The target was a FAS1 domain-containing protein from Pentapetalae.

Target sequence: MALPSLFILLFLLGFAESQSFTHPFNRTDLQAAIGDMRAKSYYGFAMLLQMLNGTSQPTRDLTFLMPDDKELSASSISIYEVEEFLLKHAIPMPLYFNDLSHFPTGTLVPSGNSSKMIRIHNRGRGDFFVNNAQIVSANVCLNSMIKCHGVDAIIEYDN

Starting nanobody, numbered sequentially along the chain: DVQLVESGGGLVQAGGSLRLSCAASGFTVGDYTMYWGRQAPGKGREWVSGIFPGSSITAYASSVKGRFTISRDNAKNTLYLQMNNLKPEDTALYYCARPQGNSLFLTYWGQGTQVTVSS

Predicted starting complex, target first:
Amino acid sequence: MALPSLFILLFLLGFAESQSFTHPFNRTDLQAAIGDMRAKSYYGFAMLLQMLNGTSQPTRDLTFLMPDDKELSASSISIYEVEEFLLKHAIPMPLYFNDLSHFPTGTLVPSGNSSKMIRIHNRGRGDFFVNNAQIVSANVCLNSMIKCHGVDAIIEYDN
Amino acid sequence: DVQLVESGGGLVQAGGSLRLSCAASGFTVGDYTMYWGRQAPGKGREWVSGIFPGSSITAYASSVKGRFTISRDNAKNTLYLQMNNLKPEDTALYYCARPQGNSLFLTYWGQGTQVTVSS
């Protein structure tokens, strides 16, 4: 079996010590996540992601925390705020809900914006909050390294 | 300038243990989210375990929970993965990763270290 081309390139460079490379995220993974989002009626969030994909930039492995379309339509997100909004609605690791649900109350989890932290409120019995927002639709994205969960509000941060 | 170098892979019998290391340079491991991923032959990438900055908060994929432990040593600037009770399905190229802050697009990756678990 052939190694992925990026790993082959690392071996072909012949370094005595390894050098790390940034890897563009698989475009197929992004389209799979968008498809999963649409299948569960997260059309607004999928559209915001599509806007960044239209700039030809792939998305890395992460977890999105998605307000539903009603919450998004009630917000005022300008085109210039889309990337920041998405960073604030992401955790920079691909976590299934079962992984998240083991975090105890008071845990501070980084968002995709490195200066913004998510505080976990884990009340048991499936009551799991990220800041002000409850996760209400777990594991919406199942077909890629992009994980995603539905939340019942836009995530707010204390500055 | 960011470099990640994995080591500690090898051939091990089922039920055995290995400890993987990811030596980092160009940044302080304690300041960043980092994770281990793996890729088995003929399969896509799989996230294995991660650790958040400034805390001991860790997360694990369900397939490894209870058997693998992620940790770091800030003095050595090194991330670890202790793998116990290894199974043939754990056979893969294991790599460490650091997501690039404030970017939806880029993650720094190491070259990987091969782990082969024989039955």
């Amino acid at each position: 079996m052939a190694l992925p081309s990026l790993f082959i390139l690392l071996f072909l460079l012949g370094f005595a010590e390894s050098q790390s490379f940034t890897h563009p995220f698989n475009r197929t993974d992004l389209q799979a996540a968008i498809g999963d989002m649409r299948a569960k009626s997260y059309y607004g969030f999928a559209m915001l992601l599509q806007m960044l994909n239209g700039t030809s930039q792939p998305t890395r492995d992460l977890t999105f925390l998605m307000p539903d379309d009603k919450e998004l339509s009630a917000s005022s997100i300008s085109i210039y705020e889309v990337e920041e909004f998405l960073l604030k609605h992401a955790i920079p690791m691909p976590l299934y809900f079962n992984d998240l649900s083991h975090f105890p109350t008071g845990t501070l989890v980084p968002s995709g914006n490195s200066s913004k932290m998510i505080r976990i409120h884990n009340r048991g019995r499936g009551d799991f909050f990220v800041n002000n927002a409850q996760i209400v639709s777990a594991n919406v994205c199942l077909n890629s390294m992009i994980k995603c969960h539905g939340v019942d509000a836009i995530i707010e941060y204390d500055n | 300038d960011v470099q990640l170098v994995e080591s500690g892979g090898g051939l091990v019998q089922a039920g055995g243990s290995l400890r993987l290391s990811c030596a980092a340079s160009g940044f302080t491991v304690g300041d960043y989210t980092m994770y281990w991923g793996r890729q088995a032959p003929g399969k896509g990438r799989e996230w294995v375990s991660g650790i958040f900055p400034g805390s001991s908060i860790t997360a694990y994929a369900s397939s490894v929970k209870g058997r693998f432990t992620i940790s770091r040593d800030n003095a050595k600037n090194t991330l670890y993965l202790q793998m116990n009770n290894l199974k043939p399905e754990d056979t893969a190229l294991y790599y460490c990763a650091r997501p690039q802050g404030n970017s939806l697009f880029l993650t720094y990756w190491g070259q990987g270290t091969q782990v082969t678990v024989s039955s």

All structures and binding effects described here were predicted by computation, not measured.

If tested, the candidate changing the binder's threonine 58 to arginine was expected to come out level with the starting design. Thr58, in CDR2, had no steady contact with the target, and the longer arginine only grazed the target's Phe103. The added charge apparently found no partner, and the starting design remained the incumbent.

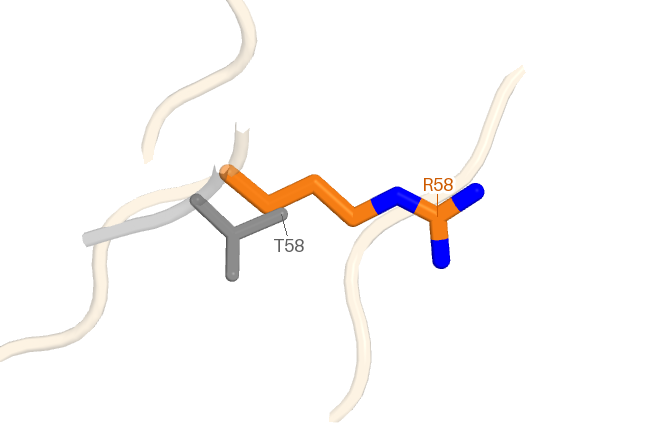
Threonine 58 to arginine, with the old side chain gray and the new one orange; target residues, blue in close-ups, are too distant to appear here. Each close-up shows one of several predicted models, with close polar atoms joined by dashes; the text goes by what most predictions agree on, which may be fewer bonds.

The binder bearing leucine 104 to phenylalanine was predicted to underperform the incumbent by a wide margin. In CDR3, Leu104 lay against the target's helical Leu86 and Leu87 and made a backbone-to-backbone hydrogen bond with its Arg60. Phenylalanine also reached the target's Leu52, Leu62, Phe64 and Glu83, but the hydrogen bond disappeared, and the binder's Phe105 left the target's Pro58. Fitting the ring probably displaced the loop, showing that touching more residues need not mean fitting better.

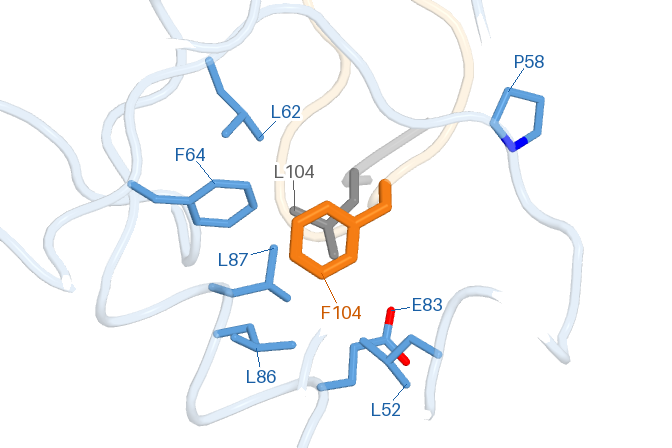
Leucine 104 to phenylalanine, with target residues including Leu62, Phe64, Leu86 and Leu87.

Versus the incumbent, the candidate with phenylalanine 52 to methionine was predicted to bind worse. This CDR2 ring rested on a hydrophobic patch formed by the target's Met93, Phe103, Val109 and Pro110. Methionine kept all but Phe103, while the binder's Tyr35 and Ala59 lost their contacts with the patch. A flexible chain seemed a poor replacement for a broad, rigid face.

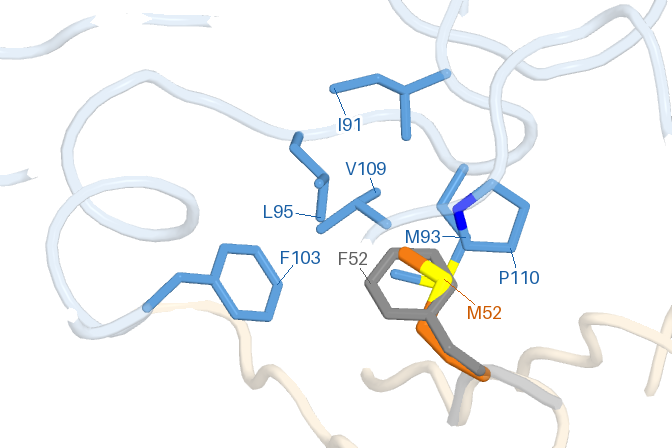
Phenylalanine 52 to methionine, with target residues including Met93, Phe103, Val109 and Pro110.

For serine 103 to glutamate, the computed verdict was a severely impaired binder. This CDR3 position kept its backbone hydrogen bond to the target's Arg60, but the neighboring binder residue, Leu104, lost its own. The larger, charged side chain may have unsettled the loop, and it formed no salt bridge with that arginine in return.

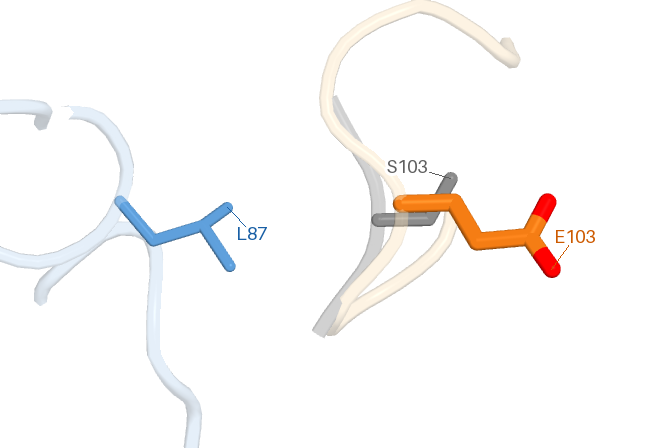
Serine 103 to glutamate, beside the target's Leu87.

Relative to the incumbent, glycine 50 to tryptophan greatly weakened the predicted association. Gly50, in CDR2, only brushed the target's Met93. The tryptophan candidate could not be placed reliably, so its contacts were uncertain. One plausible reading was that a position with no side chain had too little room for the largest one.

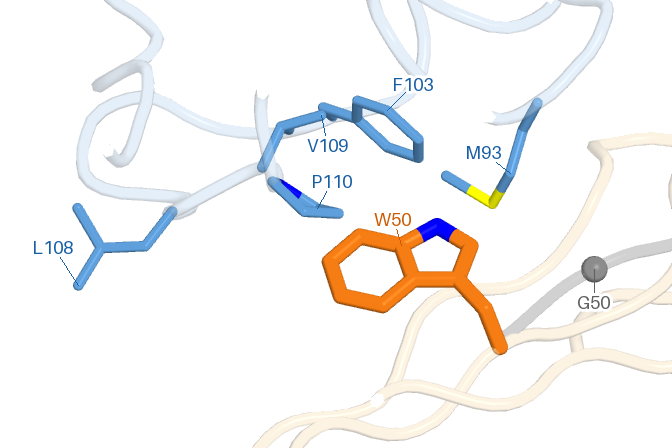
Glycine 50 to tryptophan, with the target's Met93, Phe103, Leu108, Val109 and Pro110.

Put to a test, proline 99 to tryptophan was expected to come out ahead of the incumbent. Pro99, in CDR3, touched the target's Arg60 and Pro92, and tryptophan extended that reach to Leu62 and Gly112. The binder's Phe52 also gained the target's Pro92, and its Leu104 a backbone hydrogen bond to the target's Glu83, although binder residues Tyr35 and Trp47 gave up some packing. The large side chain probably filled space that proline had left open. This candidate became the incumbent.

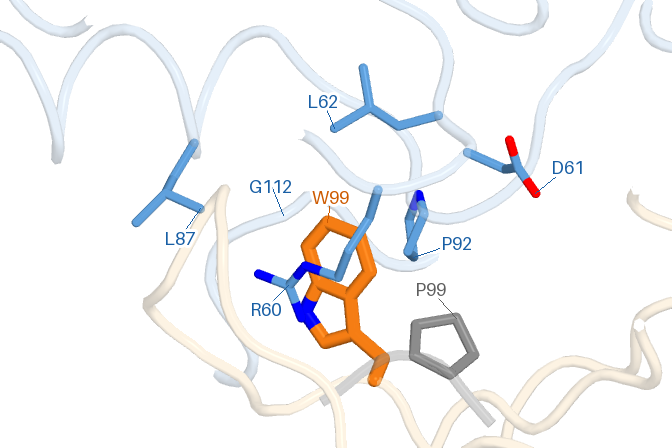
Proline 99 to tryptophan, with target residues including Arg60, Leu62, Pro92 and Gly112.

The binder bearing leucine 106 to isoleucine performed like the incumbent in the predictions. Leu106, in CDR3, made a backbone hydrogen bond to the target's Arg60, whereas isoleucine merely skimmed its Gln57. Elsewhere, the binder's Tyr35 gained a hydrogen bond to the target's Asp61, while the binder's Lys65 lost a salt bridge to the target's Asp99. Such exchanges may have cancelled out, and the substitution was not kept.

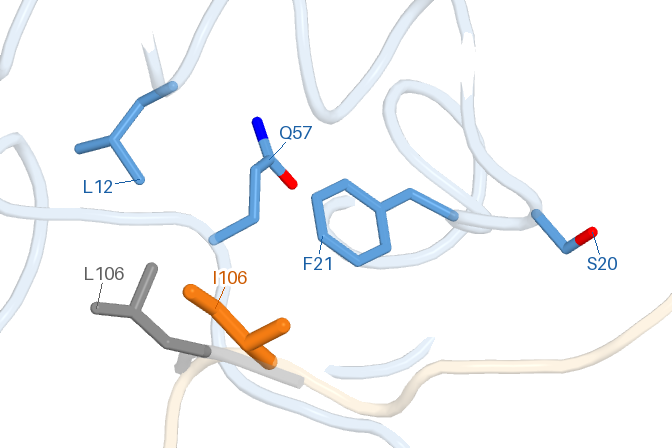
Leucine 106 to isoleucine, with the target's Leu12, Ser20, Phe21 and Gln57.

Compared with the incumbent, glycine 101 to proline gave better modelled binding. Glycine hardly met the target's Arg60 and Ser114, but proline settled against Ser114. Next door, the binder's Asn102 gained hydrogen bonds to the target's Gly112 and Ser114. Proline restricts the backbone and may have held CDR3 in a shape suited to this target loop, outweighing losses such as the bond between the binder's Leu104 and the target's Arg60. Pro101 was carried forward with Trp99.

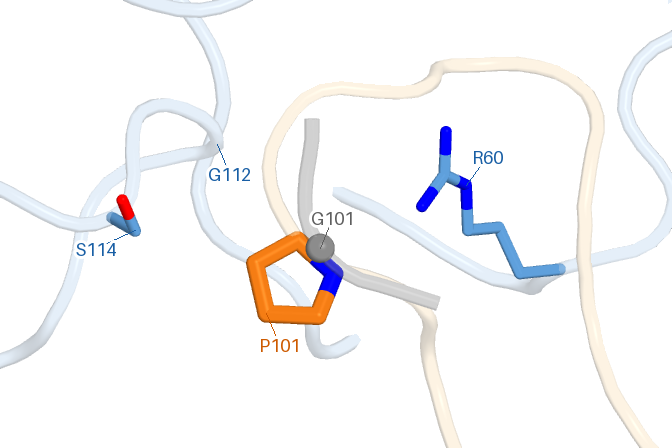
Glycine 101 to proline, with the target's Arg60, Gly112 and Ser114.

For tryptophan 99 to arginine, the predicted verdict was an improved binder. In the incumbent, tryptophan touched the target's Pro92 and Gly112 but no longer its Leu62. Arginine lay against Leu62 and Pro92, with no salt bridge. Its long, flexible stem may have suited the proline-containing loop better, though the contacts did not fully explain the gain. The new incumbent carried Arg99 and Pro101.

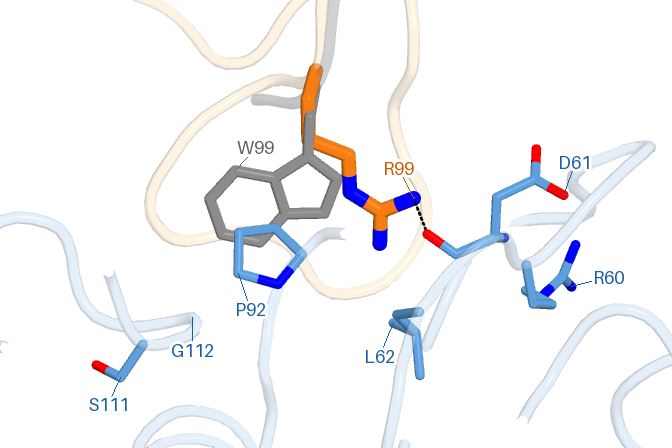
Tryptophan 99 to arginine, with target residues including Asp61, Leu62, Pro92 and Gly112.

Relative to the incumbent, phenylalanine 105 to tryptophan left the computed association essentially unaltered. Phe105, in CDR3, leaned on the target's Leu52, Gln57 and Arg60. Tryptophan instead met the target's Pro58 and made a backbone-to-backbone hydrogen bond with its Thr59. This loop region seemed able to accommodate either aromatic residue, and phenylalanine stayed.

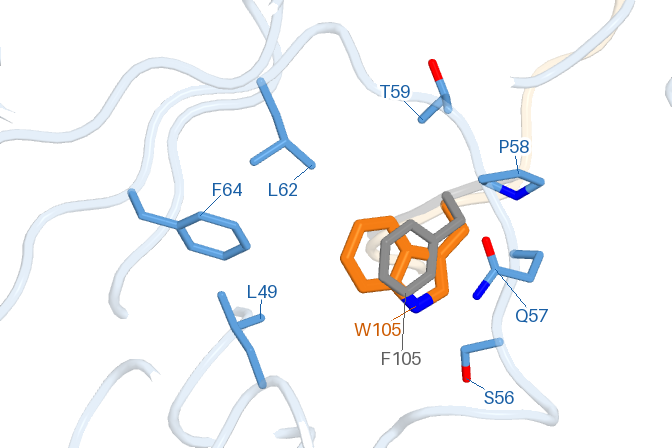
Phenylalanine 105 to tryptophan, with the old binder laid onto the new pose near the target's Gln57, Pro58 and Thr59.

If tested, leucine 106 to glycine was expected to fall behind the incumbent. By now Leu106 had no steady target contact, and glycine made none either. However, the binder's Tyr35 traded hydrogen bonds to the backbone of the target's Asp61 and Pro92 for one to the Asp61 side chain, and the binder's Trp47 lost touch with that aspartate. Glycine may have loosened CDR3, with effects spreading across the interface.

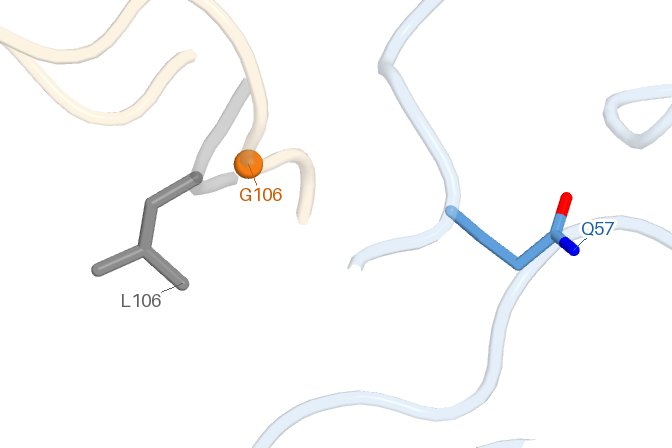
Leucine 106 to glycine, beside the target's Gln57.

The binder bearing isoleucine 57 to threonine was predicted to underperform the incumbent. Ile57, in CDR2, spanned the target's Phe103 and Thr107, while the smaller, more polar threonine reached only Phe103. The binder's Trp47 and Phe52 also lost some packing. Reduced hydrophobic coverage was a likely cause.

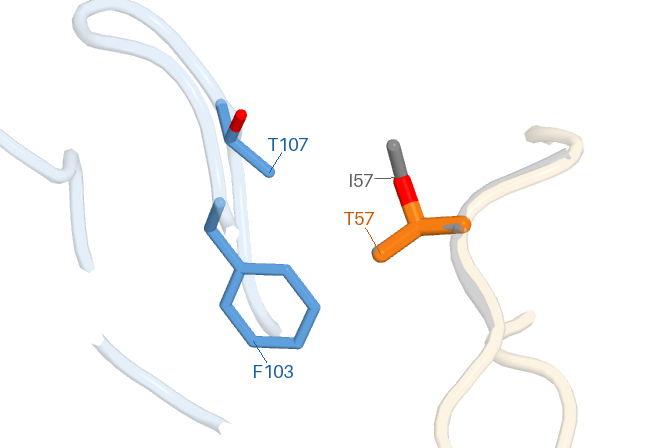
Isoleucine 57 to threonine, with the old binder laid onto the new pose near the target's Phe103 and Thr107.

Versus the incumbent, the candidate with asparagine 102 to tryptophan was predicted to bind far worse. Asn102, in CDR3, hydrogen-bonded to the backbone of the target's Gly112 and to both the backbone and side chain of its Ser114. Tryptophan made none of these bonds and only grazed the target's Leu87, Gly112 and Ser114. The bulky ring apparently gave up a precise polar fit without gaining useful packing.

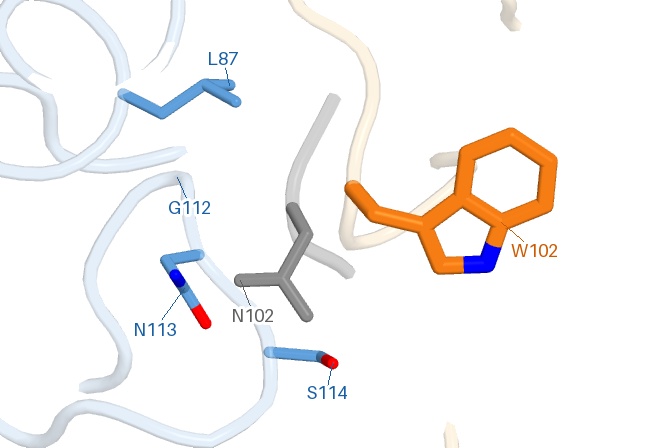
Asparagine 102 to tryptophan, with the target's Leu87, Gly112, Asn113 and Ser114.

For asparagine 102 to leucine, the modelled verdict was an impaired binder. Leucine rested on the target's Asn113, but the hydrogen bonds vanished, the pose shifted, and the binder's Trp47 left the target's Met145. Because leucine is close to asparagine in size, this suggested that the polar amide mattered, beyond any question of bulk.

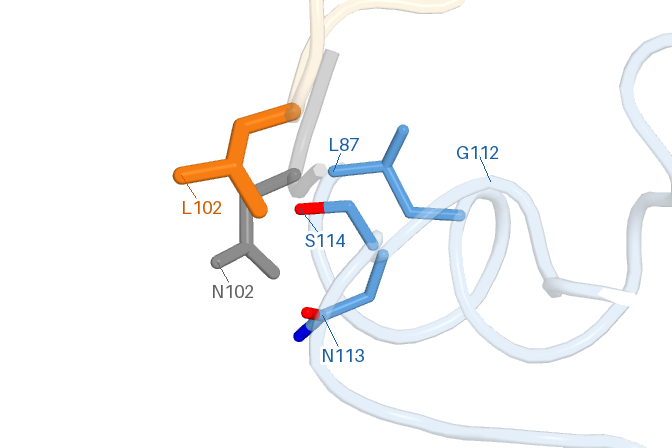
Asparagine 102 to leucine, with the target's Leu87, Gly112, Asn113 and Ser114.

Relative to the incumbent, isoleucine 57 to phenylalanine weakened the predicted association. The ring still touched the target's Phe103 and Thr107, yet the binder's Trp47 and Phe52 lost the target's Met145 and Pro92, respectively. Threonine had cost the same Pro92 contact, so isoleucine's size and shape may have helped the nearby aromatic residues sit well.

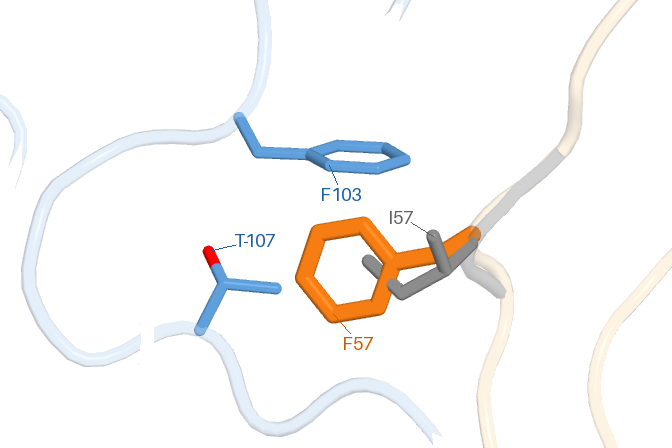
Isoleucine 57 to phenylalanine, with the old binder laid onto the new pose near the target's Phe103 and Thr107.

In a test, asparagine 102 to isoleucine was expected to trail the incumbent. Like leucine, isoleucine exchanged the hydrogen bonds for contact with the target's Asn113. The binder's Pro101 gained a backbone hydrogen bond to the target's Ser114, while the binder's Leu104 lost the target's Phe64. The new bond apparently could not replace asparagine's network.

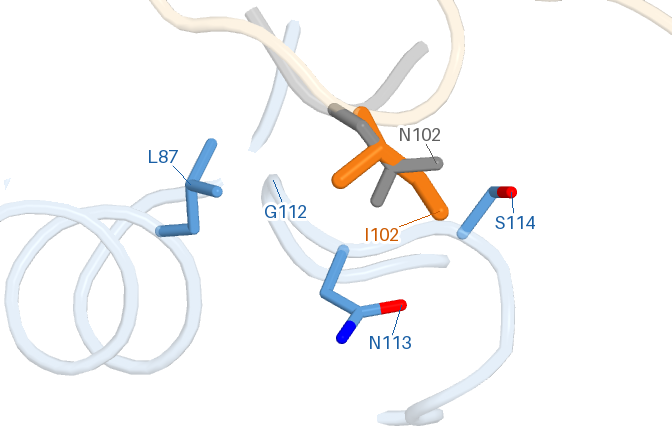
Asparagine 102 to isoleucine, with the target's Leu87, Gly112, Asn113 and Ser114.

The binder bearing phenylalanine 52 to leucine fell far short of the incumbent in predicted binding. Phe52 covered the target's Ile91, Pro92, Met93, Val109 and Pro110, and leucine no longer reached Ile91 or Val109. New contacts from the binder's Ala59 and Arg99 did not compensate. As with methionine, hydrophobicity alone seemed insufficient without the ring's breadth.

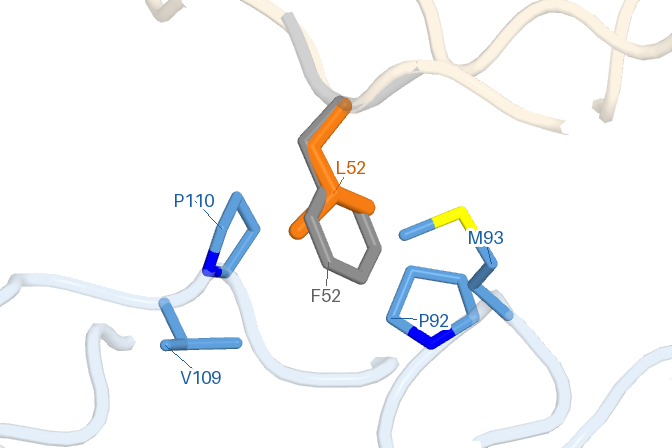
Phenylalanine 52 to leucine, with the old binder laid onto the new pose near the target's Pro92, Met93, Val109 and Pro110.

The best design overall combined proline 99 to arginine, reached by way of tryptophan, with glycine 101 to proline. It was predicted to bind far better than the starting nanobody, and its interface was modelled with confidence.

Final sequence: DVQLVESGGGLVQAGGSLRLSCAASGFTVGDYTMYWGRQAPGKGREWVSGIFPGSSITAYASSVKGRFTISRDNAKNTLYLQMNNLKPEDTALYYCARRQPNSLFLTYWGQGTQVTVSS

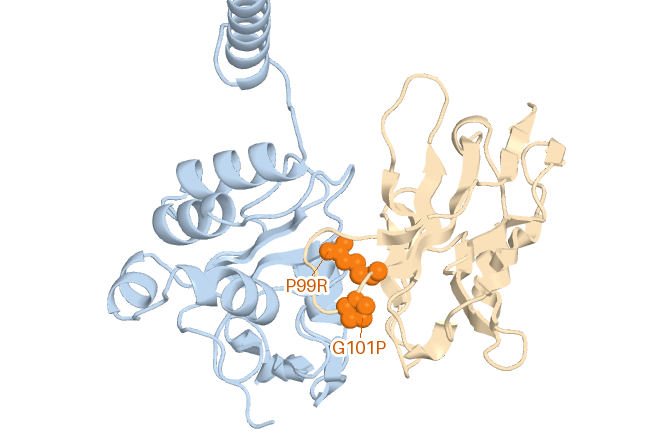
The whole final complex, with the target pale blue, the binder pale orange and the side chains that differ from the start as orange spheres.

Taken together, the predictions favored closely fitted hydrophobic side chains alongside a polar anchor. In CDR2, that meant phenylalanine at 52, spread across the target patch around Met93 and Val109, and isoleucine at 57, against the target's Phe103 and Thr107. In CDR3, they favored a long side chain at 99, arginine most of those tried, over the target's Leu62 and Pro92. They also favored proline at 101, asparagine at 102 to hydrogen-bond with the target's Gly112 and Ser114, and leucine at 104 among the target's Leu62, Phe64, Leu86 and Leu87. Either phenylalanine or tryptophan served at 105. The binder's Tyr35, Arg45 and Trp47 met the target's Asp61 through a hydrogen bond, a salt bridge and packing, respectively, but were never varied.

On the binder, the predictions argued against large rings at 50, 57 and 104, aliphatic replacements at 52, threonine at 57, hydrophobic residues at 102, glutamate at 103 and glycine at 106.